Researcher: How does a small helical binder grip a surface where exposed hydrophobic side chains and flat, alanine-rich patches lie beside carboxylates that need polar partners?

The target is a cation-binding protein from Actinomycetes: MDAARLIAWDHELRSAHSRLRAALAATREALDQGGSAPDATSELVLYCIGFCAALDGHHGAEDRMLFPALRTEHPELGGVIDKLMQDHSMLAHLLGSLRTAAERGDDAPTIAGHLDGIAAIMESHFRFEEREILEPLRALALDGDVKTVLGPL

The starting minibinder has three helices: SMADRLRRYLRRIERQELTPEQRAEFEFKKRVYERVIEIIESEPDRKKQMRRIARLMKQELPVLVRFLQ

Modelled complex:
């Protein structure tokens, strides 16, 4: 019987957010390159599609895995968790609009507008989440694979 | 078409003199983008095509992001 592997979910949440911020930065870099090379616009579309799937995946995993465990251990956080899930729903809508625009081949200024809006909301959401739940996450006893609990990045 | 643009992109970069690090990045991107091209040309259902591309890109993003760093 192995000693219990203790996952520091506060550390893993920060790491997941760091990687999602990096994925957004990579998508913005593809946007800049698309403006300078006609054959590079397909990269922008691919990065947008991937980023949308990654952020939706992260929030879906939290809704299914992390938040139920957190709610069980910390019933007083119910209101905070409800707010976080509302943010996820709003971001899912905005990501849908970005994905549709990218798949349709909308121009770089249109894609940039979608990315700017998502970036602002995502950052506000990450900061609120970290402020409200990082400390409760430090002691959370949740068995699970990190990618299953926090998504693919 | 996206497949044609991806092919042109890959051909253009392949002809450049690349550092070893740039070569590694290119070879990885080439493998990913060739799989995207295969999906585009083999999957006639547009919705299914885009879902397959999204799954592939989500799967490969962690490595693609590291080349930016």
């Amino acid at each position: 019987m192995d000693a219990a592997r203790l996952i520091a979910w506060d550390h893993e949440l920060r790491s997941a957010h760091s990687r999602l911020r990096a994925a957004l930065a990579a998508t913005r870099e593809a946007l800049d390159q698309g403006g300078s090379a006609p054959d590079a616009t397909s990269e922008l579309v691919l990065y947008c599609i991937g980023f949308c799937a990654a952020l939706d995946g992260h929030h879906g995993a939290e809704d299914r895995m992390l938040f139920p465990a957190l709610r069980t251990e910390h019933p007083e956080l119910g209101g905070v968790i409800d707010k976080l899930m509302q943010d996820h729903s709003m971001l899912a809508h905005l990501l849908g609009s970005l994905r549709t625009a990218a798949e349709r081949g909308d121009d770089a200024p249109t894609i940039a507008g979608h990315l700017d809006g998502i970036a602002a909301i995502m950052e506000s959401h990450f900061r609120f989440e970290e402020r409200e739940i990082l400390e409760p996450l430090r002691a959370l006893a949740l068995d699970g694979d990190v990618k299953t609990v926090l998504g693919p990045l | 078409s996206m497949a044609d643009r991806l092919r042109r992109y890959l051909r253009r970069i392949e002809r450049q003199e690349l550092t070893p690090e740039q070569r590694a990045e290119f070879e990885f991107k080439k493998r990913v983008y060739e799989r995207v091209i295969e999906i585009i040309e083999s999957e006639p259902d547009r919705k299914k095509q885009m879902r397959r591309i999204a799954r592939l890109m989500k799967q490969e993003l962690p490595v693609l992001v590291r080349f930016l760093q």

Modeller: Binder helices 1 and 2 meet the target's acidic Asp39 and Glu43, while helix 3 covers the nonpolar surface around target Leu46, Tyr47 and Gly50. Every structure and binding effect here is a computed, presumably reasonable guess, not a measurement.

Researcher: Edited residues are always the binder's, and the partners they touch are the target's. Tyr33, in helix 2, hydrogen-bonds to Glu43 and rests against it and Leu46. Is p.Tyr33Met bad news for binding?

Modeller: Yes, very bad news in the prediction. Methionine still touches Glu43 but loses the hydrogen bond and Leu46, and two helix 3 contacts also disappear. Tyrosine probably suits this boundary because it offers both hydroxyl and ring.

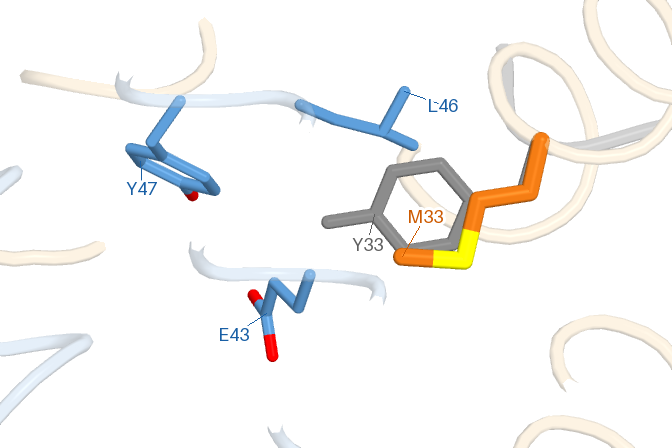
The p.Tyr33Met site, with the old side chain gray, the new one orange, and target Glu43, Leu46 and Tyr47 blue. Here and below, any dashes link polar atoms that lie close in one sampled model; a bond that most other predictions lack is treated as absent in the text.

Researcher: Can I order p.Tyr33Asp/p.Ala54Asp without worrying about losing binding? It replaces that same tyrosine and a helix 3 alanine that grazes Ile49 and Ala53.

Modeller: No, predicted binding drops sharply. No reliable bound arrangement emerges. Asp33 may repel target Glu43, though either edit could be responsible.

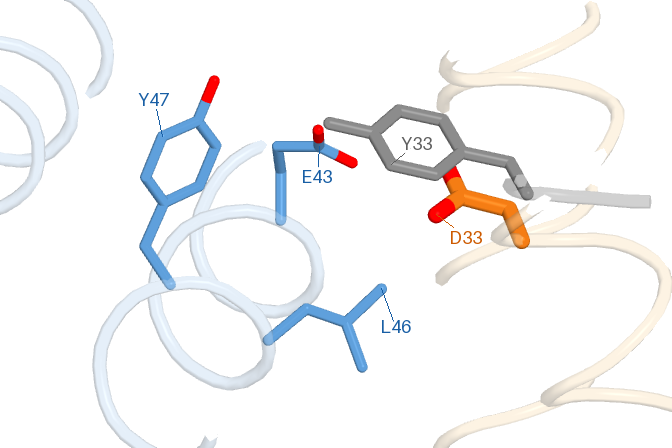
The p.Tyr33Asp site beside target Glu43, Leu46 and Tyr47.

Researcher: Lys29 in helix 2 forms a salt bridge with Glu43, and Leu61 in helix 3 lies against Tyr47 and Gly50. Up, down, or flat: binding after p.Lys29Glu/p.Leu61Ile?

Modeller: Far down, as modelled. The binder's placement becomes uncertain. Charge reversal plausibly turns attraction into repulsion, and isoleucine's branching near the backbone may fit poorly.

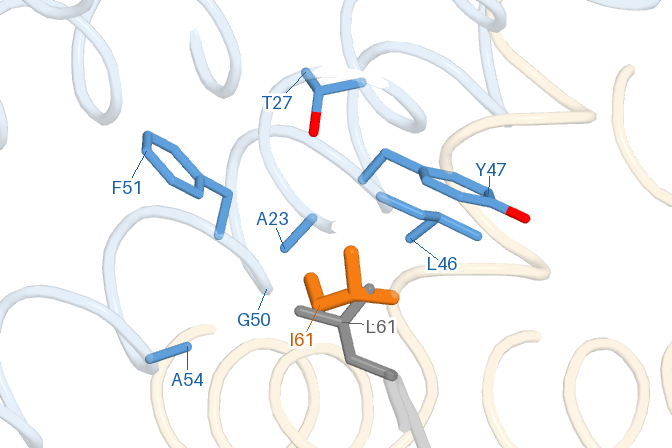
The p.Leu61Ile edit, overlaid on the incumbent's pose, near target Tyr47, Gly50 and Phe51.

Researcher: In helix 3, Met57 touches Leu46, while Lys58 covers target Ala53, Ala54 and Pro152. Is p.Met57Ile/p.Lys58Met bad news?

Modeller: Yes, binding is expected to fall. Both replacements keep those partners, Ile57 adds Gly50, and binder Tyr9 gains a backbone hydrogen bond with Asp39. The contacts don't explain the decline.

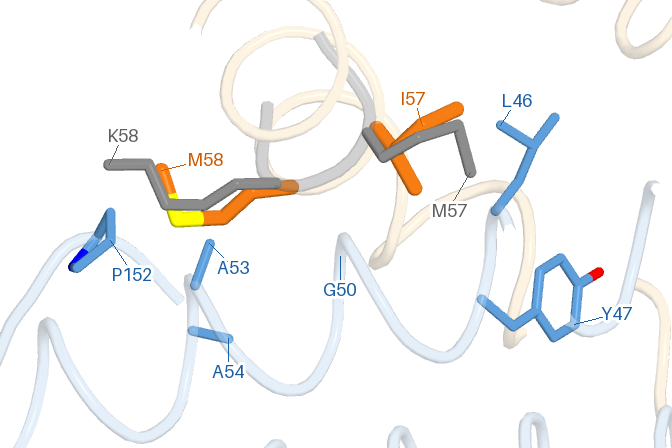
The p.Met57Ile/p.Lys58Met pair facing target Leu46, Gly50, Ala53, Ala54 and Pro152.

Researcher: Leu6 in helix 1 sits against Ser42 and shares Leu46 with Met57. Can I safely order p.Leu6Thr/p.Met57Val?

Modeller: No, expect much weaker binding. The complex has no dependable geometry. Shortening both side chains probably strips hydrophobic cover from target Leu46.

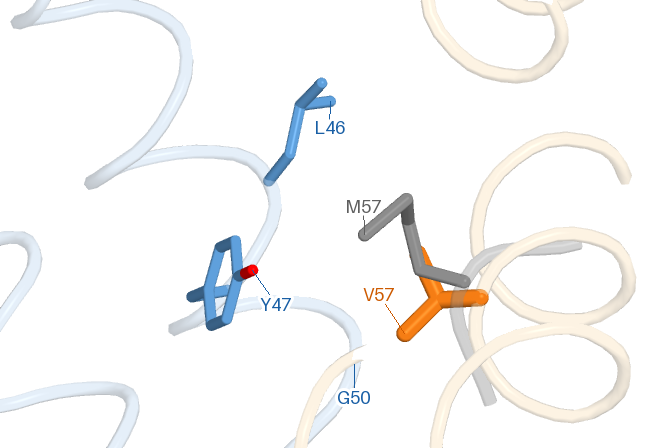
The p.Met57Val edit, overlaid on the incumbent's pose, near target Leu46, Tyr47 and Gly50.

Researcher: Met50 in helix 3 contacts Ile49 and Glu103. Up, down, or flat after p.Met50Glu/p.Met57Phe, which also replaces the methionine on Leu46?

Modeller: Steeply down, by prediction. No convincing docking remains. Glu50 could repel target Glu103, and a rigid phenylalanine could crowd the target helix.

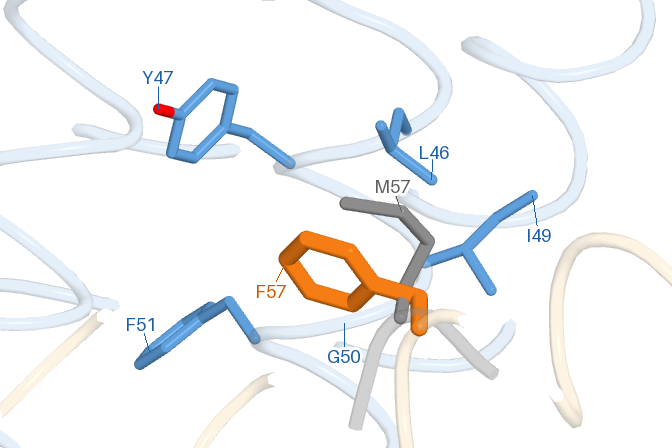
The p.Met57Phe site with target Leu46, Tyr47, Ile49 and Gly50.

Researcher: Is p.Lys58Ser bad news, given that lysine's reach across target Ala53, Ala54 and Pro152?

Modeller: No, neither good nor bad for predicted binding. Serine touches target Gly50 and Ala54, suggesting that the positive charge is dispensable. The starting design remains the incumbent.

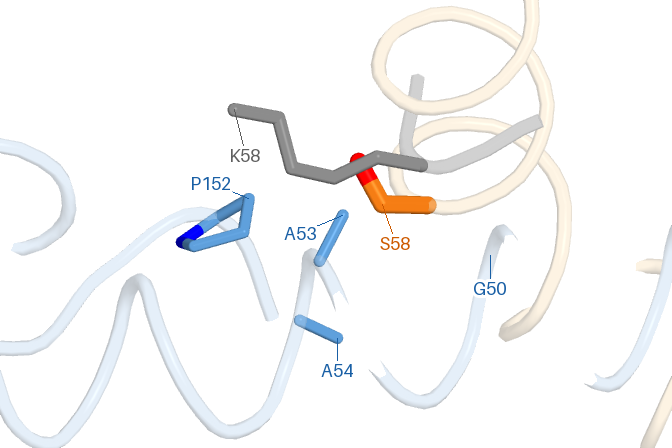
The p.Lys58Ser site opposite target Gly50, Ala53, Ala54 and Pro152.

Researcher: Met2 in helix 1 only brushes Ser42, Val45 and Leu46, and Pro62 in helix 3 leans on Leu153. Can I order p.Met2Leu/p.Pro62Ala without losing binding?

Modeller: Yes, binding is predicted to improve, and this becomes the incumbent. Leu2 settles against Ser42, while Ala62 hardly reaches Leu153. Binder Arg8 gains contact with Asp39, Tyr9 a backbone hydrogen bond with it, and Leu61 contact with Ala23, although Arg5 loses its bond to Ser42. Firmer seating of helix 1 may explain the gain, but this design cannot separate the edits.

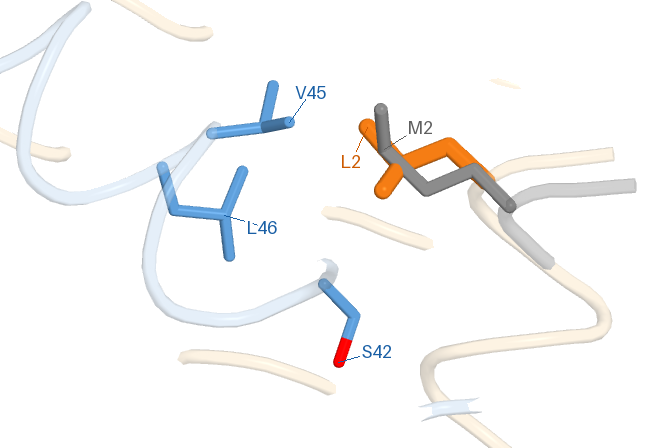
The p.Met2Leu site beside target Ser42, Val45 and Leu46.

Researcher: Arg12 in helix 1 forms a salt bridge with Asp39, and Leu61 now nestles among Ala23, Tyr47, Phe51 and Leu153. Up, down, or flat after p.Arg12Asn/p.Leu61Val?

Modeller: Computed binding goes far down. Asn12 offers Asp39 only a neutral hydrogen bond, and Val61 reaches Gly50 and Leu153. Binder Tyr9 loses its backbone bond, and binder Arg66 approaches the like-charged target Arg19. Lost charge pairing and an underfilled hollow may both contribute.

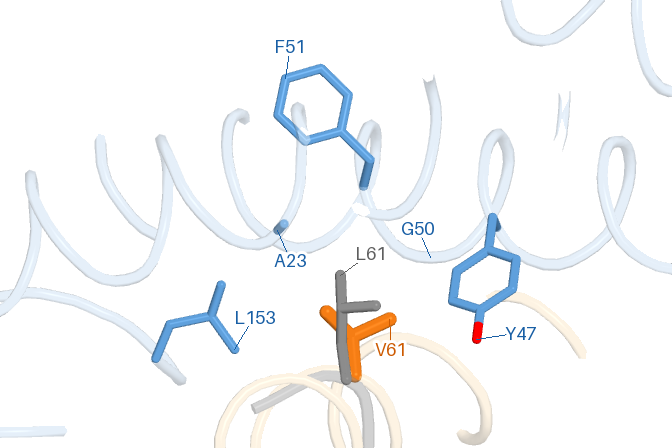
The p.Leu61Val site among target Ala23, Tyr47, Gly50, Phe51 and Leu153.

Researcher: With Lys58 on the alanine patch and Leu61 in that hollow, is p.Lys58Ala/p.Leu61Glu bad news?

Modeller: Yes, the predicted loss is large. The binder finds no trustworthy position. Since serine is tolerated at 58, burying a carboxylate at 61 is the likelier cause.

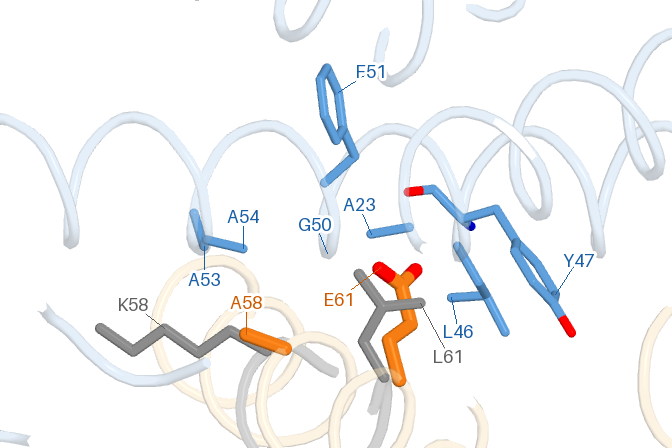
The p.Lys58Ala/p.Leu61Glu pair near target Tyr47, Phe51, Ala53 and Ala54.

Researcher: Arg12 pairs with Asp39, and Met50 now rests on Glu103. Can I order p.Arg12Gln/p.Met50Thr without worry?

Modeller: No, modelled binding drops heavily. Gln12 has no lasting partner, Thr50 merely skims Arg99 and Glu103, and binder Tyr9 lets go of Asp39. Both designs lacking Arg12 disturb Tyr9, hinting that the salt bridge steadies this region, though neither isolates it.

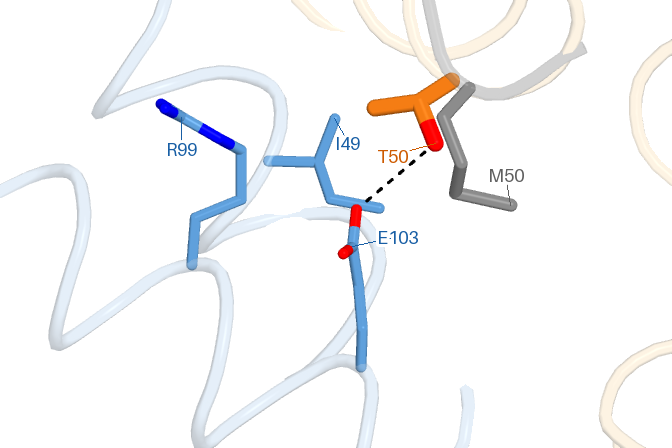
The p.Met50Thr site with target Ile49, Arg99 and Glu103.

Researcher: Up, down, or flat after p.Lys29Tyr/p.Leu61Trp, replacing the lysine paired with Glu43 and the leucine beside Tyr47 and Phe51?

Modeller: Down a long way, in the prediction. The bound orientation is unresolved. Tyrosine cannot supply the salt bridge, and tryptophan is probably too bulky for the hollow.

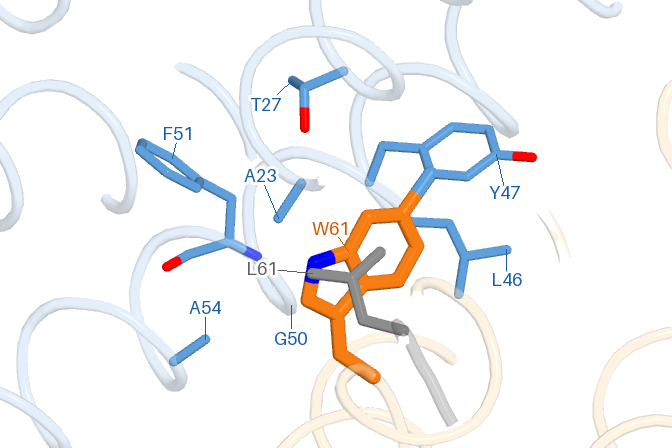
The p.Leu61Trp site among target Ala23, Thr27, Tyr47 and Phe51.

Researcher: Leu56 in helix 3 has no consistent target contact, and Lys58 still covers target Ala53, Ala54 and Pro152. Is p.Leu56Thr/p.Lys58Ile bad news?

Modeller: No, it's good news for predicted binding, and both edits join the incumbent. Ile58 keeps those partners and adds Gly50, Thr56 stays off the interface, and binder Tyr9 loses its packing against Glu43. A compact hydrophobic side chain plausibly suits the flat patch, but an indirect contribution from Thr56 remains possible.

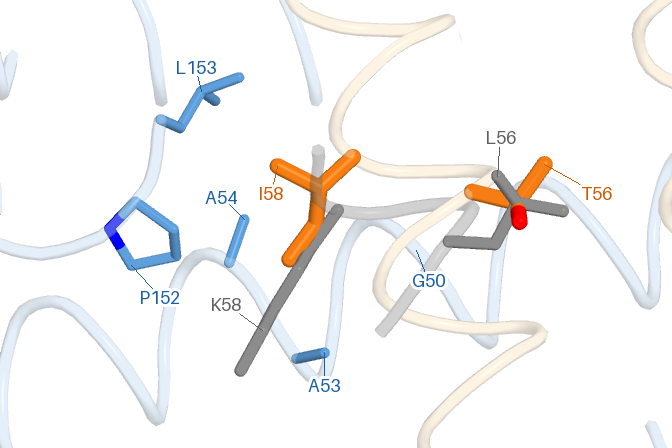
The p.Leu56Thr/p.Lys58Ile pair with target Gly50, Ala53, Ala54 and Pro152.

Researcher: Leu2 rests on Ser42. Can I order p.Leu2Ile without losing binding?

Modeller: No, binding is expected to drop. Isoleucine only grazes Ser42. Because the two residues are isomers, shape presumably matters more here than hydrophobicity alone.

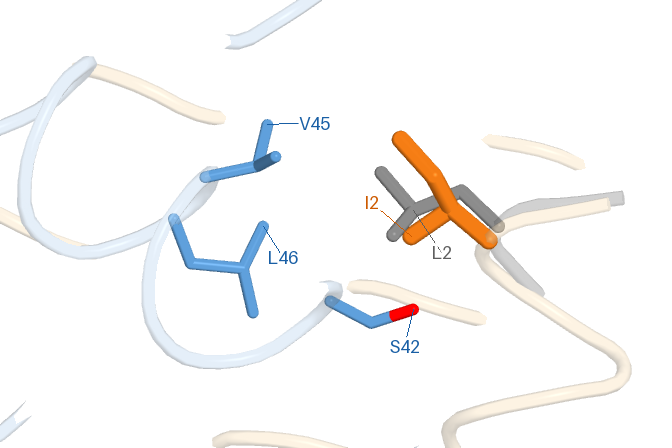
The p.Leu2Ile site beside target Ser42, Val45 and Leu46.

Researcher: Ile58 spans target Gly50, Ala53, Ala54 and Pro152, while Gln69, in the binder's tail, hydrogen-bonds to Ser18. Up, down, or flat after p.Ile58Val/p.Gln69Val?

Modeller: About flat, as computed, so the incumbent stays. Val58 covers the same patch, Val69 brushes Ser18, Arg19 and Ala22, and binder Glu60 loses a hydrogen bond to Tyr47. Valine seems sufficient at 58 and the lost bonds seem minor, unless opposing effects cancel.

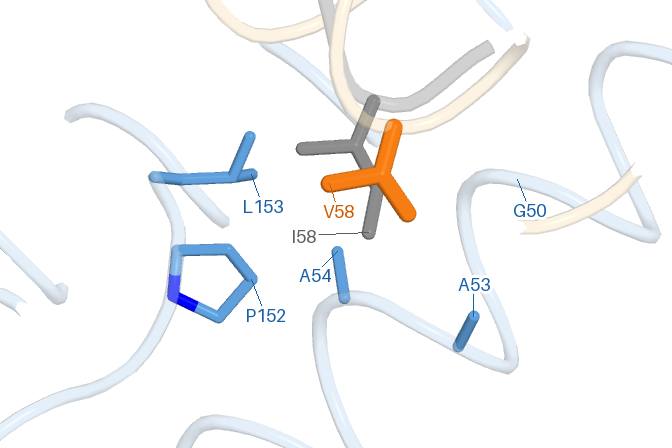
The p.Ile58Val site opposite target Gly50, Ala53, Ala54 and Pro152.

Researcher: Ala62 hardly reaches Leu153. Is p.Ala62Pro, restoring the original residue, bad news?

Modeller: No, good news: predicted binding improves, making this the incumbent. Proline also only grazes Leu153. Elsewhere, binder Arg5 hydrogen-bonds to Thr41, Tyr9 regains its packing against Glu43, and Leu61 meets Leu153. Binder Ile58 and Leu61 leave Gly50, and Glu60 loses its bond to Tyr47. Proline may adjust how helix 3 lies. This also suggests that Leu2 drives the earlier paired gain.

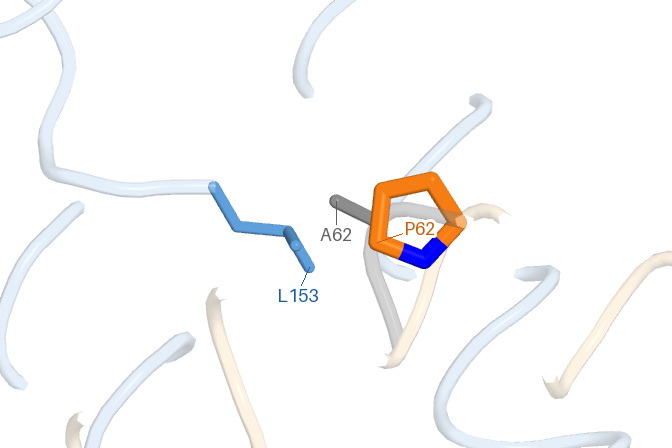
The p.Ala62Pro site next to target Leu153.

Researcher: Which design is best overall?

Modeller: The one carrying p.Met2Leu/p.Leu56Thr/p.Lys58Ile, which has a confidently modelled interface and is predicted to bind far better than the start: SLADRLRRYLRRIERQELTPEQRAEFEFKKRVYERVIEIIESEPDRKKQMRRIARTMIQELPVLVRFLQ

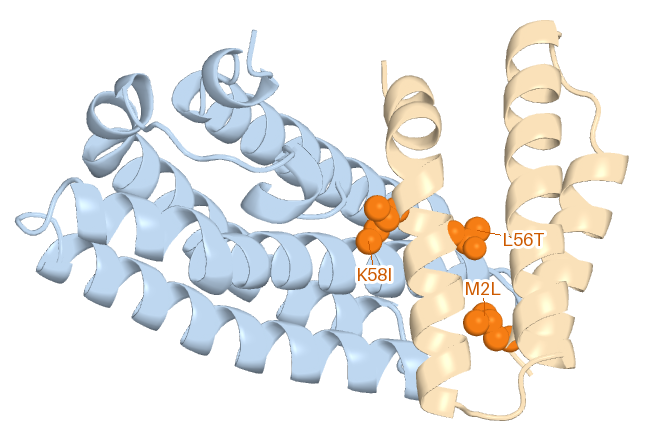
The final complex, with the target pale blue, the binder pale orange, and side chains differing from the start as orange spheres.

Researcher: What does this target want from a binder?

Modeller: The predictions favor positive charges and hydrogen-bond donors at the acidic edge: binder Arg12 and Tyr9 for target Asp39, and binder Lys29, Tyr9 and Tyr33 for target Glu43. They favor hydrophobic cover of target Leu46 by binder Leu6, Val36 and Met57, with Leu61 and Leu64 against target Tyr47. Binder position 2 prefers leucine, 58 does well with isoleucine or valine, and 62 does better with proline than alanine.

They argue against removing the salt bridges or Tyr33, putting acids near target carboxylates or nonpolar patches, shortening Leu6, Met50 or Met57, and reshaping Leu61. Apart from Tyr33, those warnings rest on paired edits, so each position's share is uncertain.